# Nanobody substitutions against a phage XkdN-like tail assembly chaperone

The target is the phage XkdN-like tail assembly chaperone protein (TAC).

Target sequence: MSKTEIIGQATPEQIQEWKGKNGGVIFKITVTDKEEKKHVCYLRKPRRKDISAASVAARVDQLKFNETLMRQCWLGGDPEIRTDDDLFLAASGQVADIVEVAEAELEKL

Starting nanobody, numbered sequentially along the chain: QLQLVESGGGLVQAGGSLRLSCTASGFTFKMGWFRQGPGKEREFVASILVPGGKTNYADSVKGRFTISRDNAKNTLYLQMNSLKSEDTAVYYCAAVRLIVDFSSTSPESYDYWGKGTRVTVSS

Predicted structure:
């Protein structure tokens, strides 16, 4: 396996555009599949309304929290992270970390 | 422009302890310690998420080193116990503020770096 292949990686130009439109910070999720390939996607920082929407969706199904949050905050990357069950579940810890940071930022404000 | 200032390095005998400090001039999402030994590449030592406090350690230091942070002072610490000669290195404080990848231990994933503080472990 080539150690240089990363599926969904954005160009430097795309990353600069996203940072410029989103307050200077973006979040990168990296997950590894069963074939040791890396998949990446990029999210903007969740806002109060994104977390609220995800919380509402989670009342029906707890997996809907991450699905809703990723959809709401999606900038780009490998869409299979949202649609392939194994990749989606592998990303769950990093989504949780992103939410925790965003919630702490909102409490400071 | 985030500034990171390390202190606490020095000479210590094997088996001894040192505590490194790093003061950040502003908010960060993740902070870490890296080290570079003579003739070696810069390697990951430990990281801590800000806030939340979740920690991660390199296998070579697990159980001997403890990373912590004083949020009120914006100060990162590395308590180094049971020091070995192979721990001799320049230790760097690093922070993530721009492209946040919580899973990465790569130096390239860190946006800001201190100038480093030297630790020498004598046998």
């Amino acid at each position: 396996m080539s150690k240089t292949e990363i599926i969904g990686q954005a160009t430097p130009e795309q990353i600069q555009e996203w940072k410029g439109k989103n307050g200077g910070v973006i979040f990168k999720i990296t997950v590894t599949d069963k074939e040791e390939k890396k998949h990446v996607c990029y999210l903007r920082k969740p806002r109060r309304k994104d977390i609220s929407a995800a919380s509402v969706a989670a009342r029906v199904d707890q997996l809907k929290f991450n699905e809703t949050l990723m959809r709401q905050c999606w900038l780009g990357g490998d869409p299979e992270i949202r649609t392939d069950d194994d990749l989606f579940l592998a990303a769950s810890g990093q989504v949780a970390d992103i939410v925790e940071v965003a919630e702490a930022e909102l409490e400071k404000l | 422009q985030l500034q990171l200032v390390e202190s606490g390095g020095g000479l210590v005998q094997a088996g001894g302890s040192l505590r490194l400090s790093c003061t950040a001039s502003g908010f960060t999402f993740k902070m870490g310690w890296f080290r570079q030994g003579p003739g070696k590449e810069r390697e990951f030592v430990a990281s801590i998420l800000v806030p939340g406090g979740k920690t991660n350690y390199a296998d070579s230091v697990k159980g001997r080193f403890t990373i912590s942070r004083d949020n009120a002072k914006n100060t990162l610490y590395l308590q180094m116990n049971s020091l070995k000669s192979e721990d001799t290195a320049v230790y760097y404080c690093a922070a993530v503020r721009l492209i946040v990848d919580f899973s990465s231990t790569s130096p390239e994933s860190y946006d800001y770096w201190g100038k480093g503080t030297r630790v020498t472990v004598s046998s």

All structures and binding effects described here are computed predictions, and none has been measured.

## 1. L98T+V100N

With L98T+V100N, the nanobody ranks worse than the starting design. Binder L98 and V100 originally make backbone hydrogen bonds to a target strand, both to I26 and V100 also to K28, while the valine side chain rests on target F27. The candidate has no reliable pose. Both new residues could form the same backbone bonds, so lost hydrophobic packing or asparagine's poorer fit to a strand may be responsible.

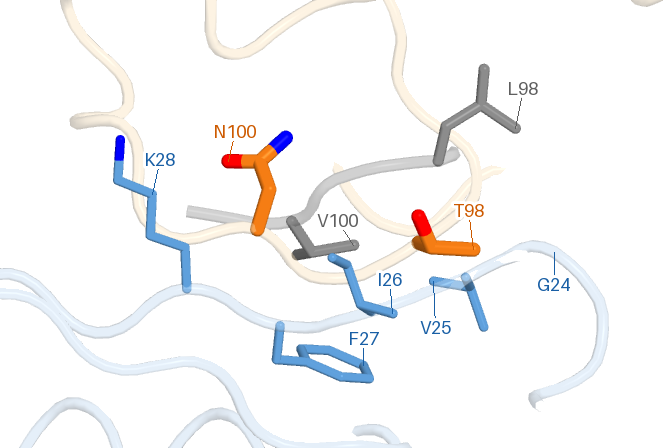
L98T+V100N laid onto the earlier pose, with old side chains in gray, new ones in orange and target G24, V25, I26, F27 and K28 in blue. In every panel, a dashed line is a polar contact in that particular model; a bond that most other predictions lack is treated as absent in the text.

## 2. I99Y

I99Y also ranks worse than the start. Binder I99 sits against target I15 and I26, and with tyrosine there the nanobody cannot be placed with confidence. This aliphatic patch may suit a compact branched side chain better than a long aromatic one.

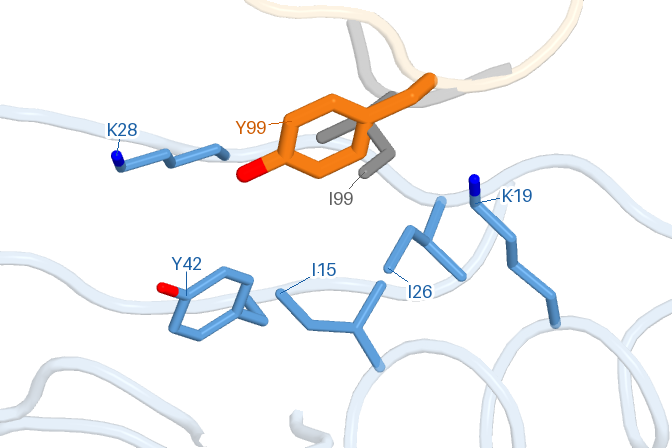
I99Y beside target I15, K19, I26, K28 and Y42.

## 3. V100G+F102V

The pair V100G+F102V ranks worse, so the start remains the running best. Binder F102 normally touches target F27, D97, I98 and V101, bridging a strand and a helix, and binder V100 also leans on target F27. The candidate's binding mode is uncertain. Both substitutions remove hydrophobic surface and glycine adds flexibility, so either could explain the loss.

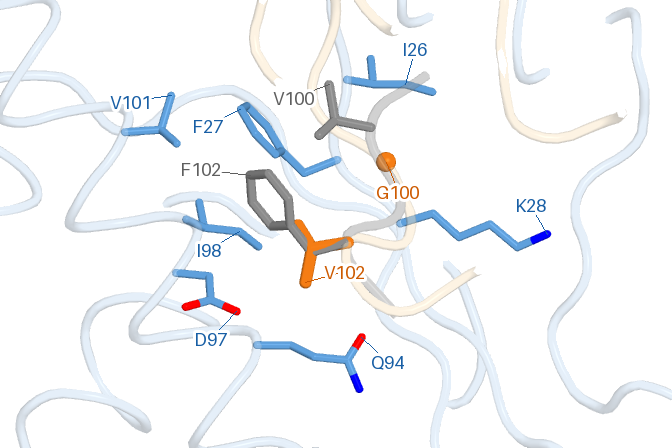
V100G+F102V laid onto the earlier pose, near target I26, F27, K28, D97, I98 and V101.

## 4. F29Y

F29Y ranks far better and becomes the running best. The binder's ring lies against target V25, F27 and V101 both before and after, so the contacts do not explain the gain. Tyrosine keeps the aromatic packing and adds a hydroxyl, which may suit the polar rim of this hydrophobic patch.

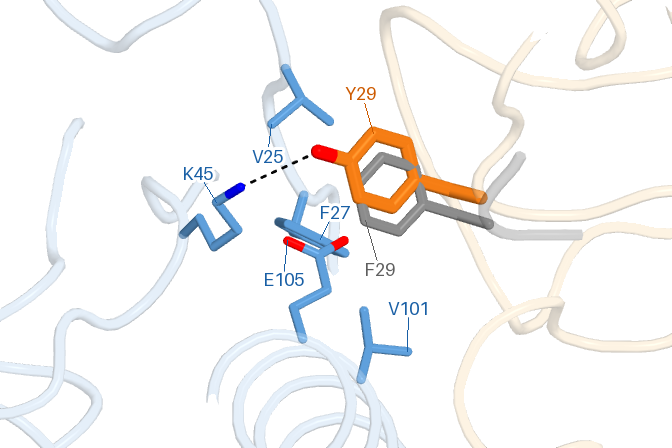
F29Y among target V25, F27, K45, V101 and E105.

## 5. Y29I+D101N

Against the new running best, Y29I+D101N ranks far worse. It removes the binder ring covering target V25, F27 and V101, and neutralizes binder D101, which lies against target K28 and hydrogen-bonds to T30. No dependable pose emerges, and this candidate alone cannot separate the two effects.

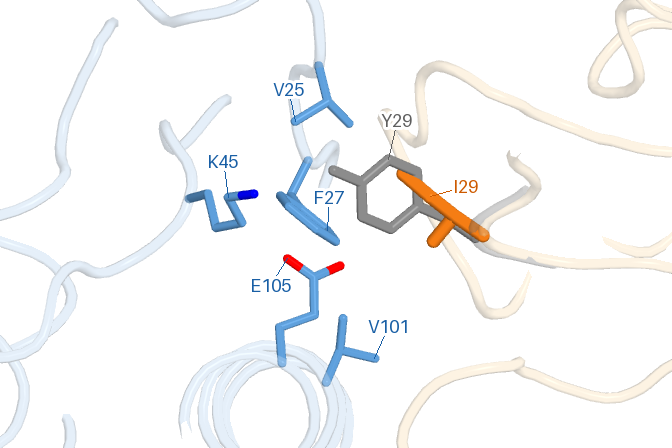
Y29I laid onto the earlier pose, with target V25, F27, K45, V101 and E105.

## 6. F27H+K54R

F27H+K54R ranks better, and both substitutions are carried forward. Binder position 27 only grazes target E105, whether it is phenylalanine or histidine. Binder R54 keeps the salt bridge that lysine makes to target D97. Arginine may pair more favorably with that carboxylate, or histidine may suit a lightly engaged position near an acid, but neither can be credited alone.

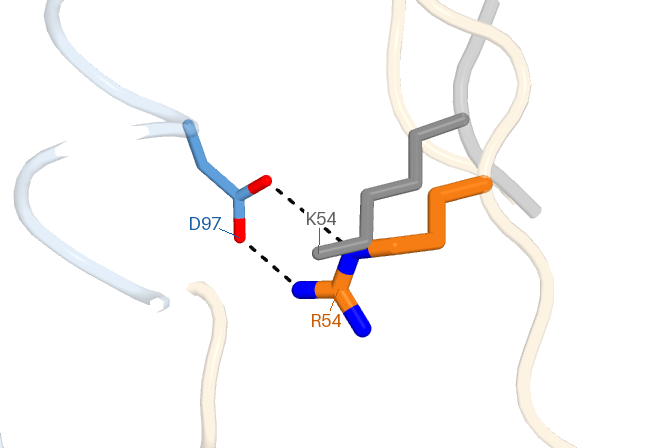
K54R next to target D97.

## 7. L49Y+D101N

Combining L49Y+D101N gives a candidate that ranks far worse. In the running best, binder L49 rests on target D97, and binder D101 engages target K28 and T30. The candidate has no trustworthy placement. D101N now appears in two large losses, which casts suspicion on removing the charge, although tyrosine could also crowd target D97.

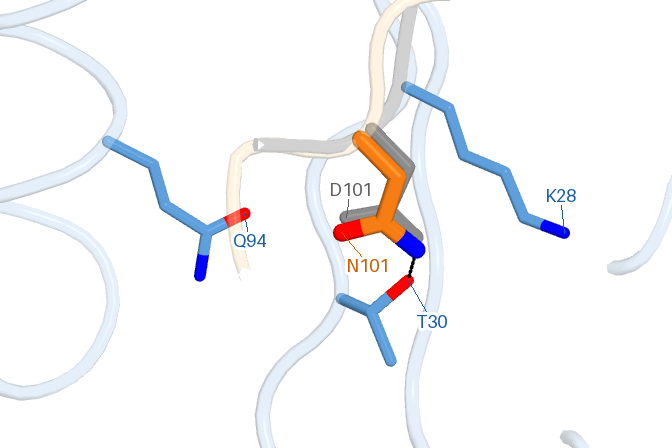
D101N with target K28, T30 and Q94.

## 8. G52K+D101I

G52K+D101I ranks far worse than the running best. Binder G52 only brushes target E100, and although lysine could in principle pair with that acid, there is no reliable pose to show it. Isoleucine at binder 101 has neither a side-chain hydrogen bond to offer target T30 nor a charge to complement K28. That is a plausible cause, though losing glycine could also strain its loop.

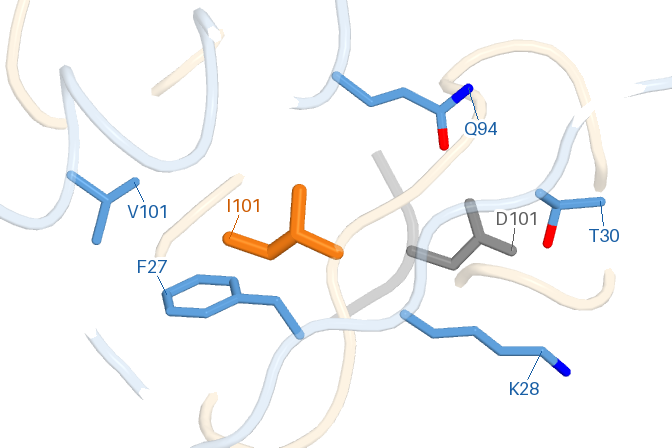
D101I near target F27, K28, T30, Q94 and V101.

## 9. F102D

On its own, F102D ranks far worse. The binder loses the ring that contacts target F27, D97, I98 and V101, and its position on the target becomes uncertain. A carboxylate is probably costly to bury in this largely hydrophobic site, particularly beside target D97.

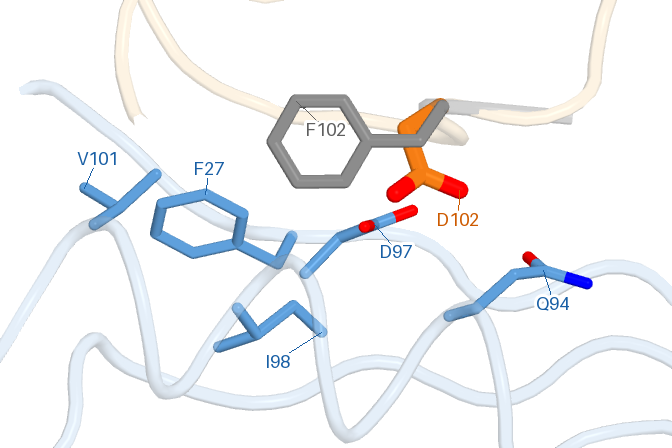
F102D laid onto the earlier pose, among target F27, Q94, D97, I98 and V101.

## 10. F102R

F102R likewise ranks far worse. Arginine could complement target D97, yet no convincing complex is predicted. Since both charges fail here, the likely requirement is phenylalanine's nonpolar packing against target F27, I98 and V101.

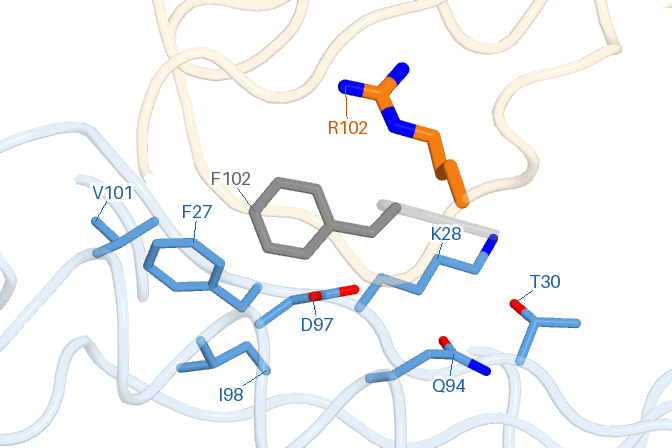
F102R laid onto the earlier pose, with target residues including F27, D97, I98 and V101.

## 11. S103D

The S103D candidate ranks far worse. Binder S103 sits against target Q94, whereas aspartate finds no consistent partner. Packing is also lost elsewhere, between binder Y29 and target F27 and between binder I99 and target I26. The added charge may shift the loop enough to loosen the wider interface.

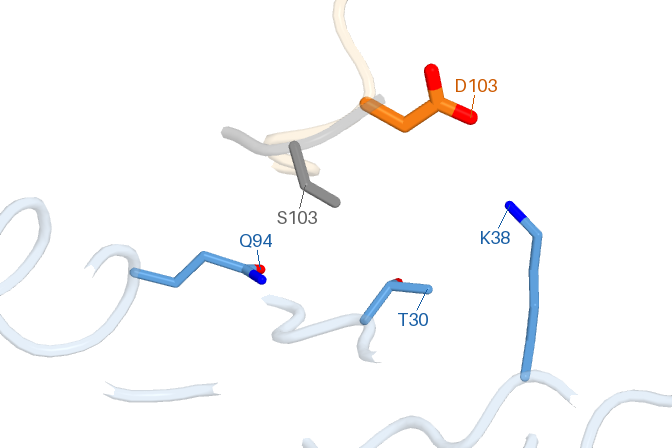
S103D beside target T30, K38 and Q94.

## 12. L49M+D101S

With L49M+D101S, the design ranks far worse. Methionine replaces the binder leucine against target D97, serine replaces the aspartate at target K28 and T30, and the pose becomes unreliable. Serine can hydrogen-bond but is shorter and uncharged, making it the likelier culprit, though a contribution from methionine cannot be excluded.

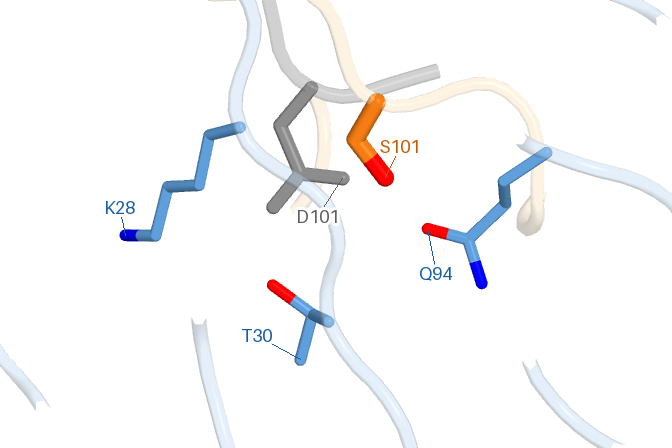
D101S with target K28, T30 and Q94.

## 13. Y29I

Y29I by itself ranks far worse. In the current running best, binder Y29 covers target V25, F27 and V101 and also hydrogen-bonds to target K45. Isoleucine reaches only V25. Binder L49 also loses contact with target D97, binder I99 comes off target I26, and binder D101 loses its hydrogen bond to target T30.

Hydrophobicity alone therefore seems insufficient, and the ring's reach may help seat the whole nanobody. The bond to target K45 also offers a possible reason why tyrosine outranks phenylalanine.

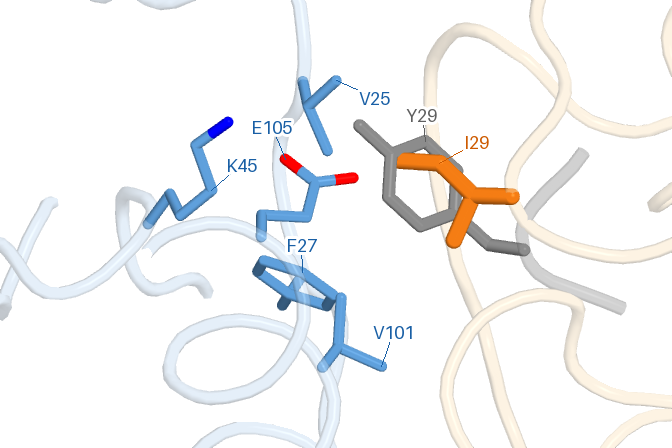
Y29I among target V25, F27, K45, V101 and E105.

## 14. V100F

V100F ranks far worse than the running best. Binder V100 fits against target F27 while its backbone pairs with target I26 and K28, but the phenylalanine version cannot be placed reliably. The larger ring probably lacks room when the two backbones are close enough to hydrogen-bond.

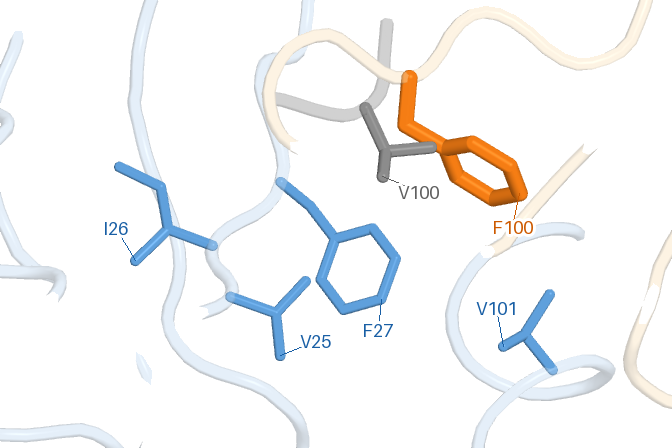
V100F near target V25, I26, F27 and V101.

## 15. L49H

L49H ranks better and joins the running best. Binder L49 packs against target D97, while histidine makes only marginal contact with it, so the contacts offer no clear explanation. A polar side chain may simply be a more suitable neighbor for the carboxylate.

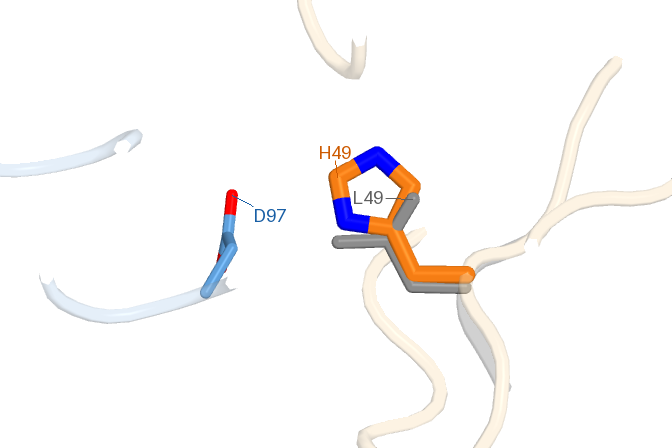
L49H next to target D97.

## 16. D101Y

Made on the updated running best, D101Y ranks far worse. Binder D101 contacts target K28 and hydrogen-bonds to T30, and with tyrosine no credible pose remains. This single substitution shows that the position matters in its own right. A preference for a small acid would fit all the replacements tried here, although tyrosine's bulk and lack of charge cannot be disentangled.

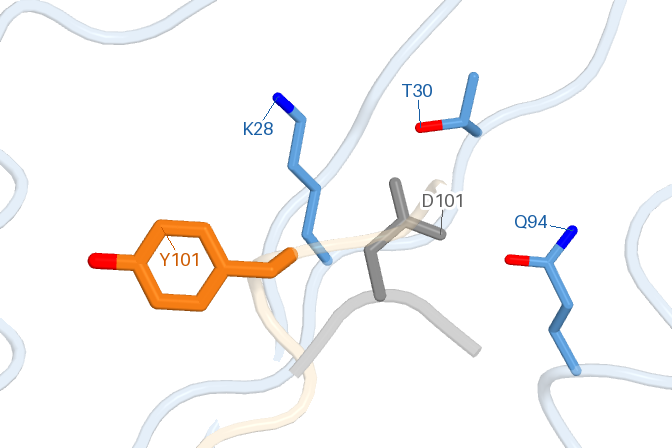
D101Y laid onto the earlier pose, beside target K28, T30 and Q94.

## 17. V100F+F102Y

V100F+F102Y ranks far worse. Both original binder residues lean on target F27, with F102 also reaching target D97, I98 and V101, and the candidate has no well-defined binding mode. V100F already causes a large loss alone, so this says little about tyrosine at binder 102.

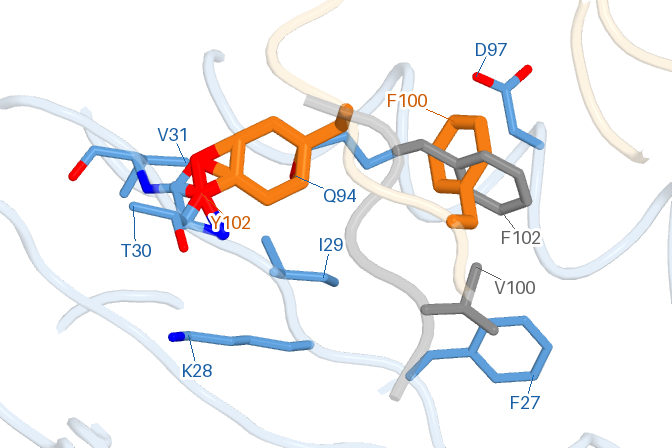
V100F+F102Y with target residues including F27, K28, T30, Q94 and D97.

## What the predictions favor

The best design overall is candidate 15, which carries F27H+F29Y+L49H+K54R. It ranks far better than the start, and its interface is predicted with confidence.

Final sequence: QLQLVESGGGLVQAGGSLRLSCTASGHTYKMGWFRQGPGKEREFVASIHVPGGRTNYADSVKGRFTISRDNAKNTLYLQMNSLKSEDTAVYYCAAVRLIVDFSSTSPESYDYWGKGTRVTVSS

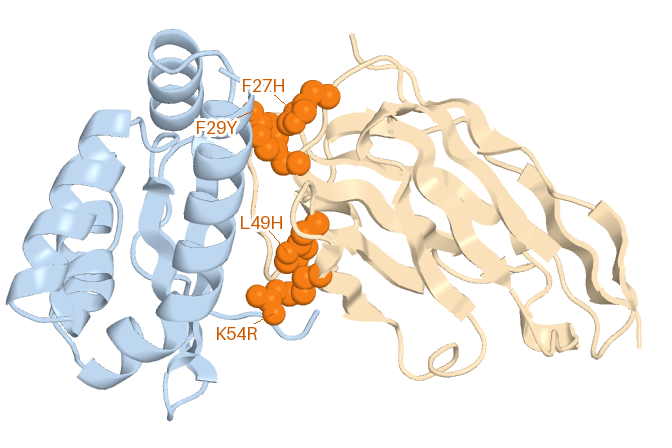
The final complex, with the target in pale blue, the binder in pale orange and side chains that differ from the start as orange spheres.

The predictions favor a binder whose residues 98 to 102 run along the target strand, with L98 and V100 supplying backbone hydrogen bonds. In that stretch they favor compact branched hydrophobes at 99 and 100, aspartate at 101 beside target K28 and T30, and phenylalanine at 102 against target F27, I98 and V101.

Tyrosine at binder 29 gives the largest predicted gain, and in the final model it covers target V25, F27 and V101 and hydrogen-bonds to K45. Binder P51 adds packing on target V101 and A104, and binder R54 forms a salt bridge to target D97. Histidine is favored over leucine at binder 49, while H27 and R54 are supported only as a pair.

On the binder, the predictions argue against either charge at 102, larger aromatics at 99 or 100, an acid at 103, replacing D101, and giving up the ring at 29.